# Designing a minibinder for a Chloropicon rhodanese domain-containing protein

The target is a rhodanese domain-containing protein from Chloropicon.

Target sequence, possibly a single domain of the protein: MEMVRLTARQWDVRGCLKGRRGGGRRYVSRVSAAMSPGGGRLIDGNRPTSPKAWKIQYKALKEKRVREVLGSDIDGLRRRGALLIDVRPSEEYDAGHIEGSLNVPLYKLIDGWSPQQCARKATFAFFGIFNGTEYNDKFESDLQALTDAKDEIVLICSTGGTLNPDQKSQSRAQSRSLMAAYDMIGLGYEKIRFLDGGYNQWRNEEREIVVND

Starting minibinder: EEYEEEIEKEREERMRALNAMKEIMLRILRRLEELAERIEDPEGREAAERLIRALKEEVENAPEEFADYLEIQ

Co-folded model of the target and the binder:
Amino acid sequence: MEMVRLTARQWDVRGCLKGRRGGGRRYVSRVSAAMSPGGGRLIDGNRPTSPKAWKIQYKALKEKRVREVLGSDIDGLRRRGALLIDVRPSEEYDAGHIEGSLNVPLYKLIDGWSPQQCARKATFAFFGIFNGTEYNDKFESDLQALTDAKDEIVLICSTGGTLNPDQKSQSRAQSRSLMAAYDMIGLGYEKIRFLDGGYNQWRNEEREIVVND
Amino acid sequence: EEYEEEIEKEREERMRALNAMKEIMLRILRRLEELAERIEDPEGREAAERLIRALKEEVENAPEEFADYLEIQ
């Protein structure tokens, strides 16, 4: 696909080495960490999307005082230097995103042809899901290439999630933003926020968006 | 609270449907395994068996993963 070729060239044009030694790191043991189906590290032996993992994530997020922000807060946050990080898959980001946000997907569309990837696509399709995803193993490195741990970060996903579930009517408190926030705590980030209602609420409030094509 | 009970009921119903679909797919995969054993070309047989194993892995975990996929965005 053309995206694969553009990724390689964009990598060169930006002059960014992802803040790591790519070839050497990619060489390191390929079996060193326990991984969940679909990718992503296990949390205390649990899939990162599981209810048991969520209890662990929730506790850490409350202890670190990860905070919800409203769409009305975004302009002010951006002006004071906060970085807007959209963790949605790149296709969703390109179809519409908040001005000034950067895309660092937590999960990405399955874009390869390995036997496992083909099996995963077919299984999603059997269950009626044609835009199936897998964990982005470059999430942490790409985030660290674009940000510093001292930055104020506002995470954007589709639904936002909540750390006050008894005050919300969402079907699930866990969100991609909150999963990303948990991973970022482990990377040493201290000023983590997430957008209330995510991109969906931003759209429902009829706020401006940017489209990439 | 009342919302928590409704959410759990919805997940349980979804999980039942997903597990029923899983069992259908596992039956299909078992039959595909039997057919793959009859492939005469050794390279073709091995490729088919690898794909079927990958499918079984994905299907085995699919109910929980796809419930999570539908609920966590």

All structures and binding changes described here are computational predictions, not laboratory observations.

## Positions on the binder's two helices

Problem 1. What happens to predicted binding if we go with Asn19Phe, in the binder's first helix?

Solution. It improves, and this variant becomes the running best. Neither side chain keeps a lasting contact with the target, so direct contacts do not explain the gain. Elsewhere, binder Ile24 settles against target Phe126 and the backbone of binder Ala54 hydrogen-bonds to target Gln116. Binder Glu64 loses its salt bridge to target Arg47, and binder Glu71 stops packing against target Arg172. The mutation may act indirectly, by adjusting how the helices sit.

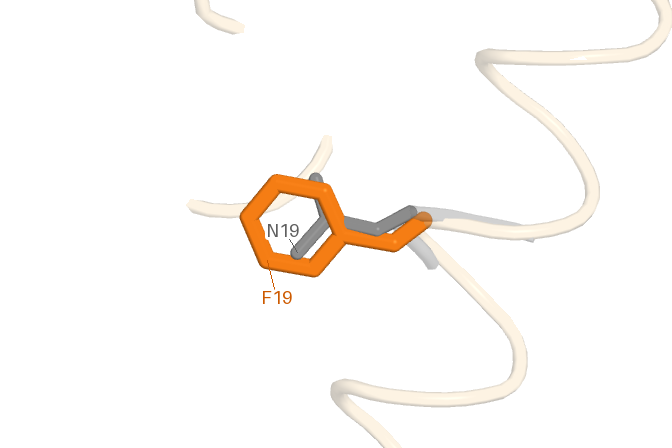
Asn19Phe, with the old side chain gray and the new one orange; target residues, blue in close-ups, are too distant to be drawn here. The close-ups each come from a single predicted structure, whose polar contacts are dashed; the discussion ignores those that don't recur across predictions.

Problem 2. Is complex formation with the target favoured or disfavoured by Glu65Asp, in the binder's second helix?

Solution. Disfavoured, according to the prediction, so Glu65 stays. The glutamate lies against target Arg47 while forming a salt bridge with target Arg120. Aspartate pairs with Arg47 and gives up Arg120. It has the same charge but is one carbon shorter, which suggests that reach matters here.

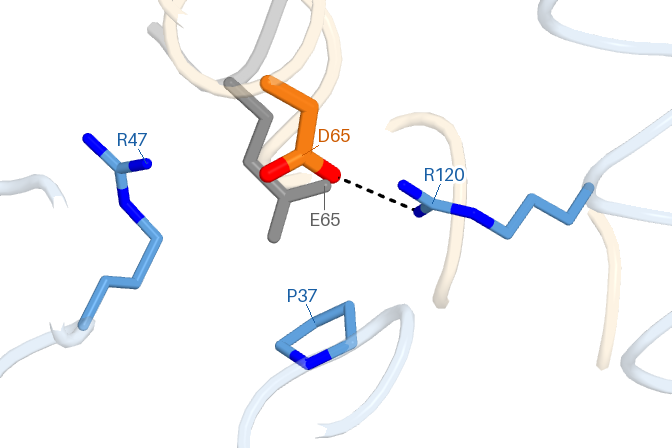
Glu65Asp with target Pro37, Arg47 and Arg120.

## Around target Phe126

Problem 3. Hypothetically, would Ile24Val and Met25Tyr together, both in its first helix, make this binder worse at binding the target or better?

Solution. Better, as modelled, and both mutations join the running best. Val24 touches target Phe126, as isoleucine did. Tyr25 keeps methionine's contact with Phe126 and adds packing and a hydrogen bond with target Thr123. Binder Val59 also comes against target Phe127. A ring bearing a hydroxyl plausibly suits this mix of aromatic and polar neighbours, but the trial cannot divide the credit between the mutations.

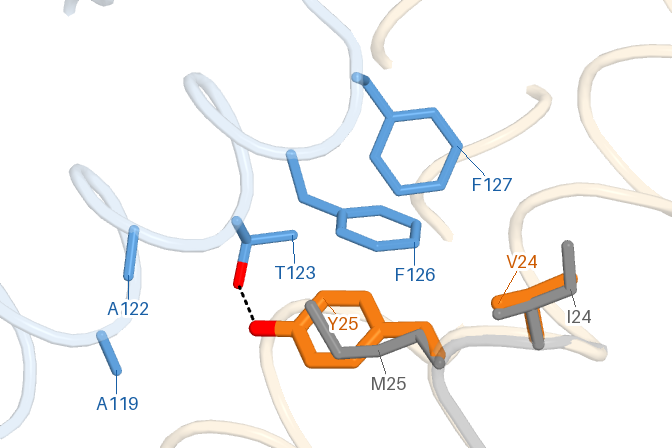
Ile24Val and Met25Tyr with target Ala119, Ala122, Thr123, Phe126 and Phe127.

Problem 4. Suppose Ile28Thr were present in the binder's first helix and Glu57Gln in its second. Would it become a poorer binder of the target?

Solution. Yes, a poorer one is predicted, and neither mutation is kept. Ile28 rests against target Phe126, a contact that the smaller, more polar threonine loses. Glu57 only grazes target Pro37 and Gln116, whereas Gln57 hydrogen-bonds to Gln116. The cost could come from added polarity at position 28, the lost charge at position 57, or both.

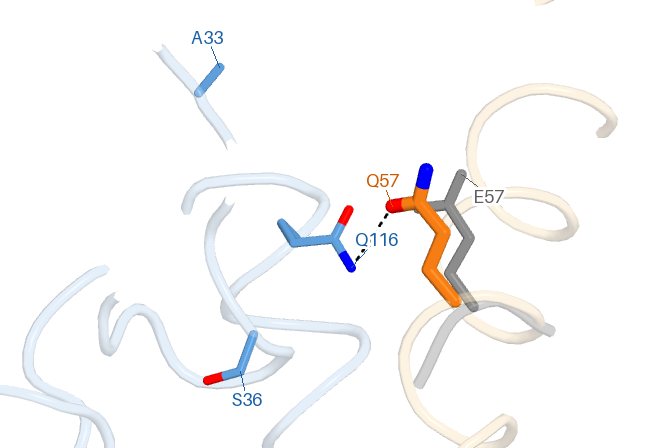
Glu57Gln with target Ala33, Ser36 and Gln116.

Problem 5. Does Ile28Leu, made alone in the binder, help or hurt?

Solution. Neither: predicted binding is about the same, and the running best keeps Ile28. Leucine also loses the contact with target Phe126, so that contact appears dispensable. Its loss alone is therefore unlikely to explain the previous trial. Leucine preserves the hydrophobic bulk that threonine lacks, which may matter, though Glu57Gln remains a possible cause of the earlier decline.

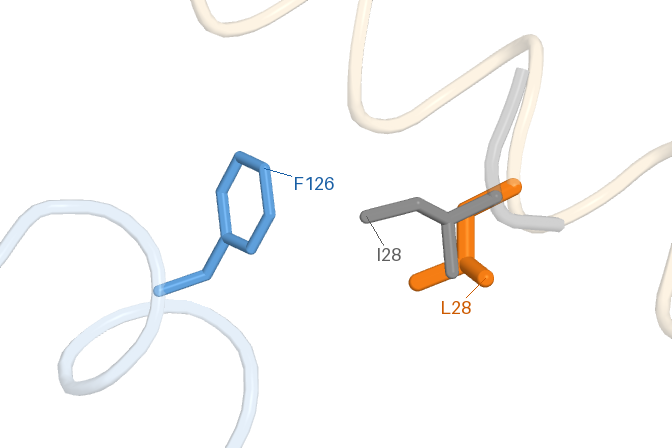
Ile28Leu with target Phe126.

## Along the binder's second helix

Problem 6. After Tyr69Pro, near the end of its second helix, how well does this binder bind?

Solution. Probably far less well than before, the model predicts, so Tyr69 stays. The tyrosine nestles against target Phe124, Ile129 and Thr133 and hydrogen-bonds with target Asn131, including its backbone. Proline keeps none of this, and the binder shifts on the target. Binder Glu65 and Asp68 lose their salt bridges to target Arg120 and Arg47 respectively, and binder Phe66 leaves target Thr123. Proline lacks the backbone NH that a helix uses for hydrogen bonding, so it may distort the helix as well as remove an anchor.

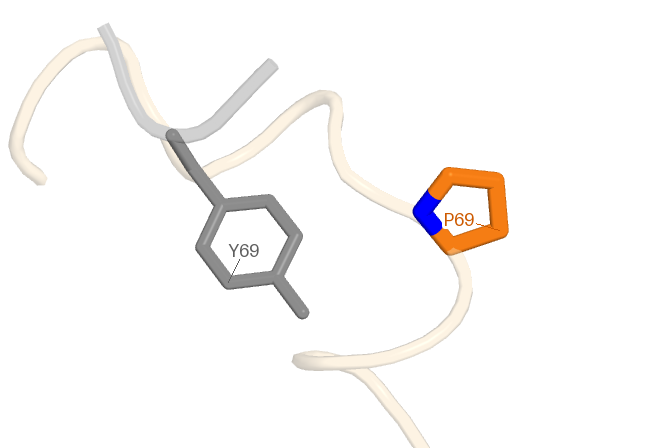
Tyr69Pro, with the old binder laid onto the new pose and no target residue near enough to draw.

Problem 7. What happens to binding if we go with Leu55Lys in the binder?

Solution. It is predicted to get much weaker, and Leu55 is retained. Leucine sits against the small, nonpolar side chain of target Ala119. The lysine variant cannot be placed reliably on the target, so its contacts are unknown. A likely reason is the cost of burying a charge at a hydrophobic contact, perhaps worsened by the positive target Arg120 nearby.

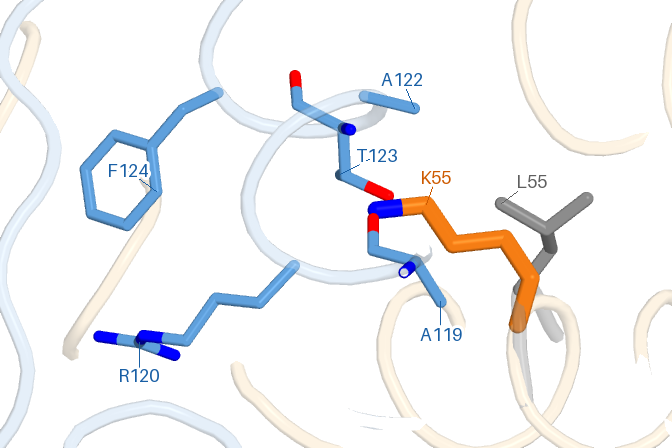
Leu55Lys, laid onto the earlier design's pose, with target Ala119, Arg120, Ala122, Thr123 and Phe124.

Problem 8. Is complex formation favoured or disfavoured by the binder mutation Leu51Ser?

Solution. Disfavoured in the model, so the running best is unchanged. Leu51 only brushes target Pro115, and serine makes no persistent contact. So faint an interaction hardly explains the result. Leucine may support the binder's own fold, since it favours helices and packs between them better than serine does.

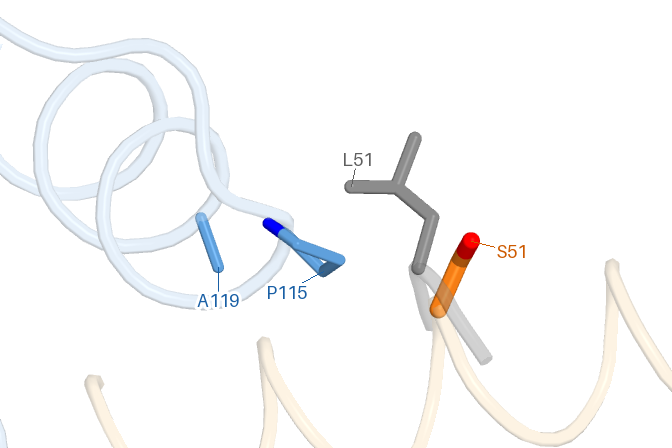
Leu51Ser with target Pro115 and Ala119.

Problem 9. Hypothetically, would Val24Ala in its first helix, together with Arg50Tyr in its second, make this binder worse or better?

Solution. Neither better nor worse in predicted binding, and the pair is not carried forward. Alanine retains only a trace of valine's contact with target Phe126. Arg50 has no stable partner on the target, while Tyr50 lies against target Trp11 and Pro115. Binder Val59 also gains contact with target Thr123. A loss and a gain may cancel, or both may matter little.

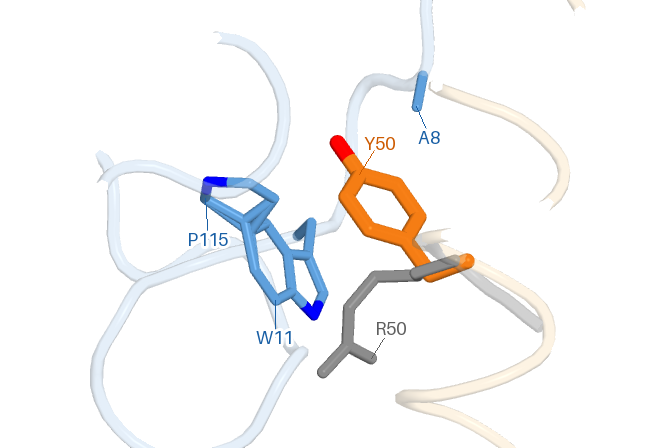
Arg50Tyr, with the old binder laid onto the new pose, beside target Ala8, Trp11 and Pro115.

Problem 10. Suppose the binder carried Glu58Asp. Would it become a poorer binder of the target?

Solution. Yes, a far poorer one by prediction, so Glu58 stays. Glutamate hydrogen-bonds to target Gln116, packs against target Ala119, Arg120 and Thr123, and forms a salt bridge with Arg120. Aspartate keeps the salt bridge and the packing with Arg120 and Thr123, and adds a hydrogen bond to the Arg120 backbone, but loses Gln116 and Ala119. Charge alone seems insufficient: glutamate's extra length apparently lets it engage the whole patch.

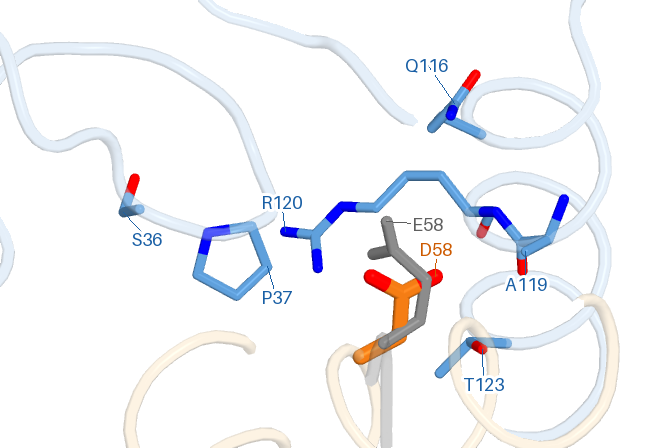
Glu58Asp with target Gln116, Ala119, Arg120 and Thr123 among the residues drawn.

Problem 11. Does Glu58Leu, at the same binder position, help or hurt?

Solution. It hurts predicted binding severely, and Glu58 is again retained. No dependable arrangement of the complex emerges, so leucine's contacts cannot be described. Its side chain could supply packing, but neither the salt bridge to target Arg120 nor the hydrogen bond to target Gln116. Together with the aspartate trial, this suggests that the position needs both reach and a polar, preferably acidic, tip.

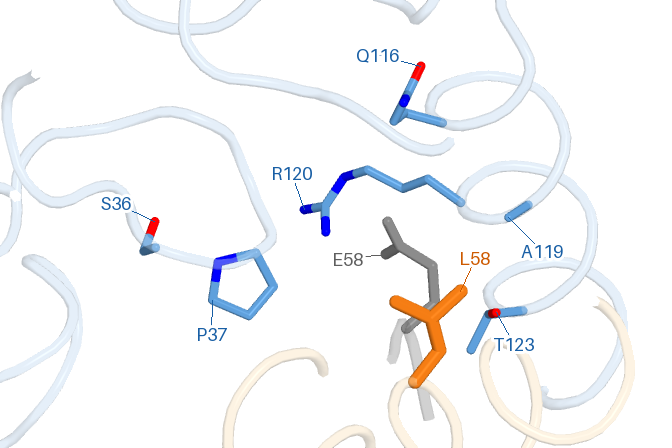
Glu58Leu with target Ser36, Pro37, Gln116, Ala119, Arg120 and Thr123.

Problem 12. After Ala54Met, how well does this binder bind?

Solution. Probably about as well as before, going by the prediction, so the running best keeps Ala54. Alanine touches target Gln116, and methionine extends that contact to target Pro115. There seems to be room for a larger side chain, but the added packing may only repay the cost of holding a flexible one still.

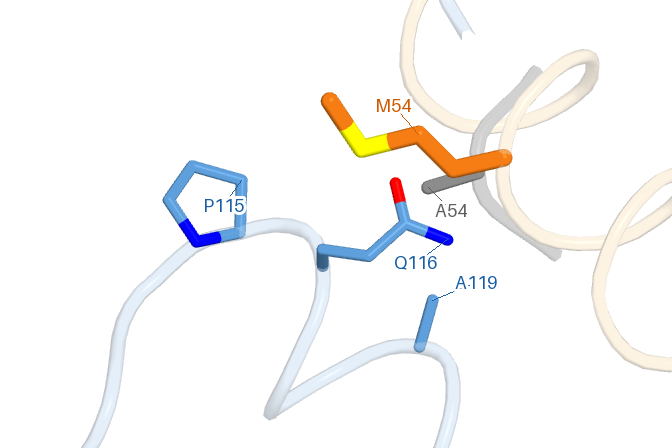
Ala54Met with target Pro115, Gln116 and Ala119.

Problem 13. What happens to binding if we go with Phe66Ile in the binder?

Solution. It is predicted to improve, and Ile66 enters the running best. Phenylalanine contacts target Thr123, Phe124, Phe127 and Ile129. Isoleucine keeps the hydrophobic partners and drops Thr123, while binder Val59 loses touch with Phe127. These losses do not themselves explain the gain. A compact, branched side chain may simply fit among the target's rings with less strain.

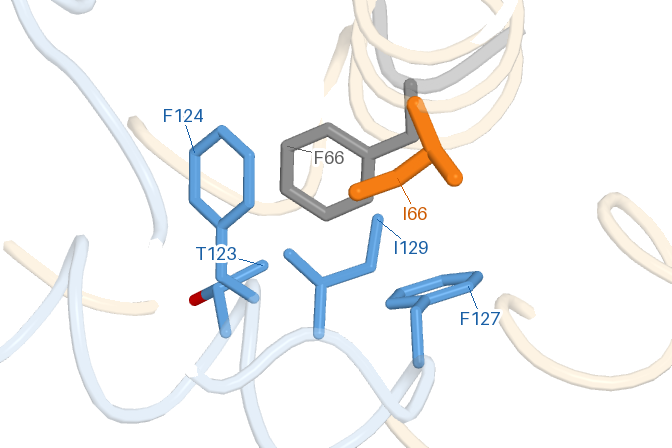
Phe66Ile with target Thr123, Phe124, Phe127 and Ile129.

## The charged stretch of the binder's first helix

Problem 14. Is complex formation favoured or disfavoured by Arg11Tyr in the binder?

Solution. Disfavoured, as computed, so Arg11 stays. The arginine lies near target Arg172, a pairing of like charges. Tyrosine removes that pairing and rests against target Pro51, and binder Glu64 gains contact with target Arg47. These changes look helpful and do not account for the decline. Arginine may stabilize its own glutamate-rich helix, a role tyrosine would fill less well.

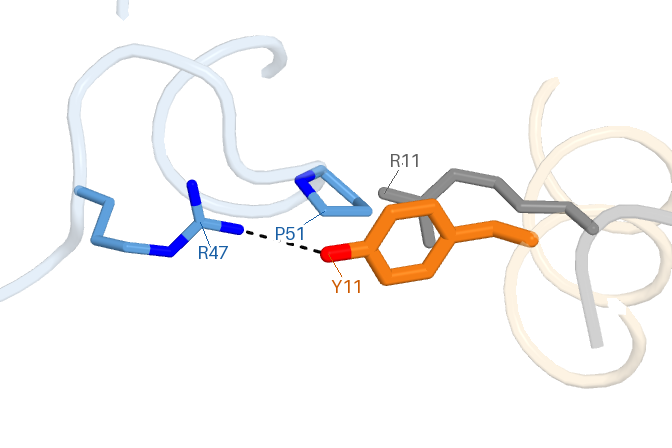
Arg11Tyr, with the old binder laid onto the new pose, beside target Arg47 and Pro51.

Problem 15. Hypothetically, would Glu10Arg make this binder worse at binding the target or better?

Solution. Neither, to judge by the prediction, and the running best keeps Glu10. Neither glutamate nor arginine at this binder position stays in contact with the target, which is probably why reversing the charge has so little effect.

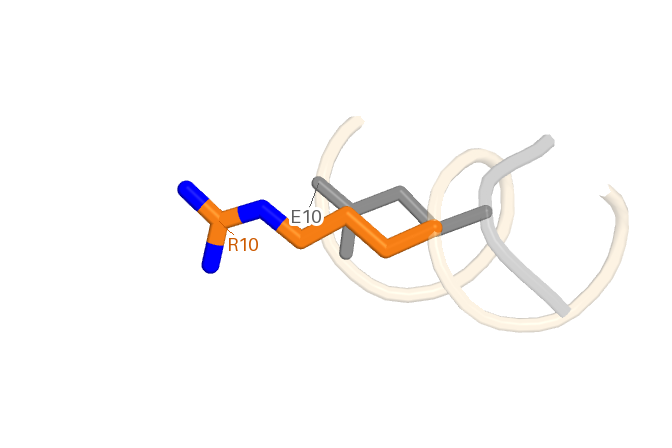
Glu10Arg, with no target residue close enough to be drawn.

## The interface as a whole

The overall best design comes from trial 13 and carries Asn19Phe, Ile24Val, Met25Tyr and Phe66Ile. It is predicted to bind far better than the starting design, and its interface is modelled with confidence.

Final sequence: EEYEEEIEKEREERMRALFAMKEVYLRILRRLEELAERIEDPEGREAAERLIRALKEEVENAPEEIADYLEIQ

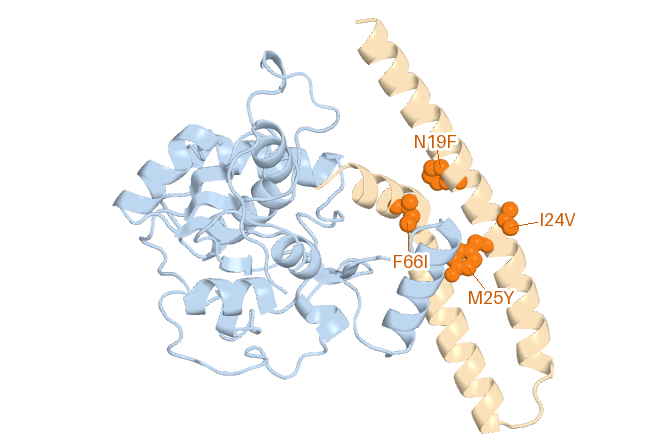
The final complex, with the target pale blue, the binder pale orange and the side chains that differ from the start as orange spheres.

The predictions favour a binder that covers the target's hydrophobic surface from Ala119 to Ile129. On the binder's first helix, Leu18, Met21, Val24 and Tyr25 cover target Phe126 and Phe127, and Tyr25 also hydrogen-bonds to target Thr123. On the second, the preference is for nonpolar leucine at 55, isoleucine over phenylalanine at 66, and tyrosine at 69, where it both packs and hydrogen-bonds. Phenylalanine at binder position 19 is favoured too, apparently indirectly.

Among the polar contacts, the predictions favour full-length glutamates at binder positions 58 and 65, both reaching target Arg120, with Glu58 especially sensitive to change. Binder Asp68 pairs with target Arg47 and Arg172, binder Glu71 with Arg172, and binder Ile72 and Gln73 lie against target loops, although no trial tests these positions.

The changes to avoid, by these predictions, are shortening Glu58 or Glu65, making position 58 nonpolar, and placing lysine at 55, proline at 69, serine at 51 or tyrosine at 11. The combination of Ile28Thr and Glu57Gln is also disfavoured. Designs that add packing near target Pro115 show no clear predicted gain, so a good fit on the hydrophobic surface and enough reach around target Arg120 appear to matter more than extra contact.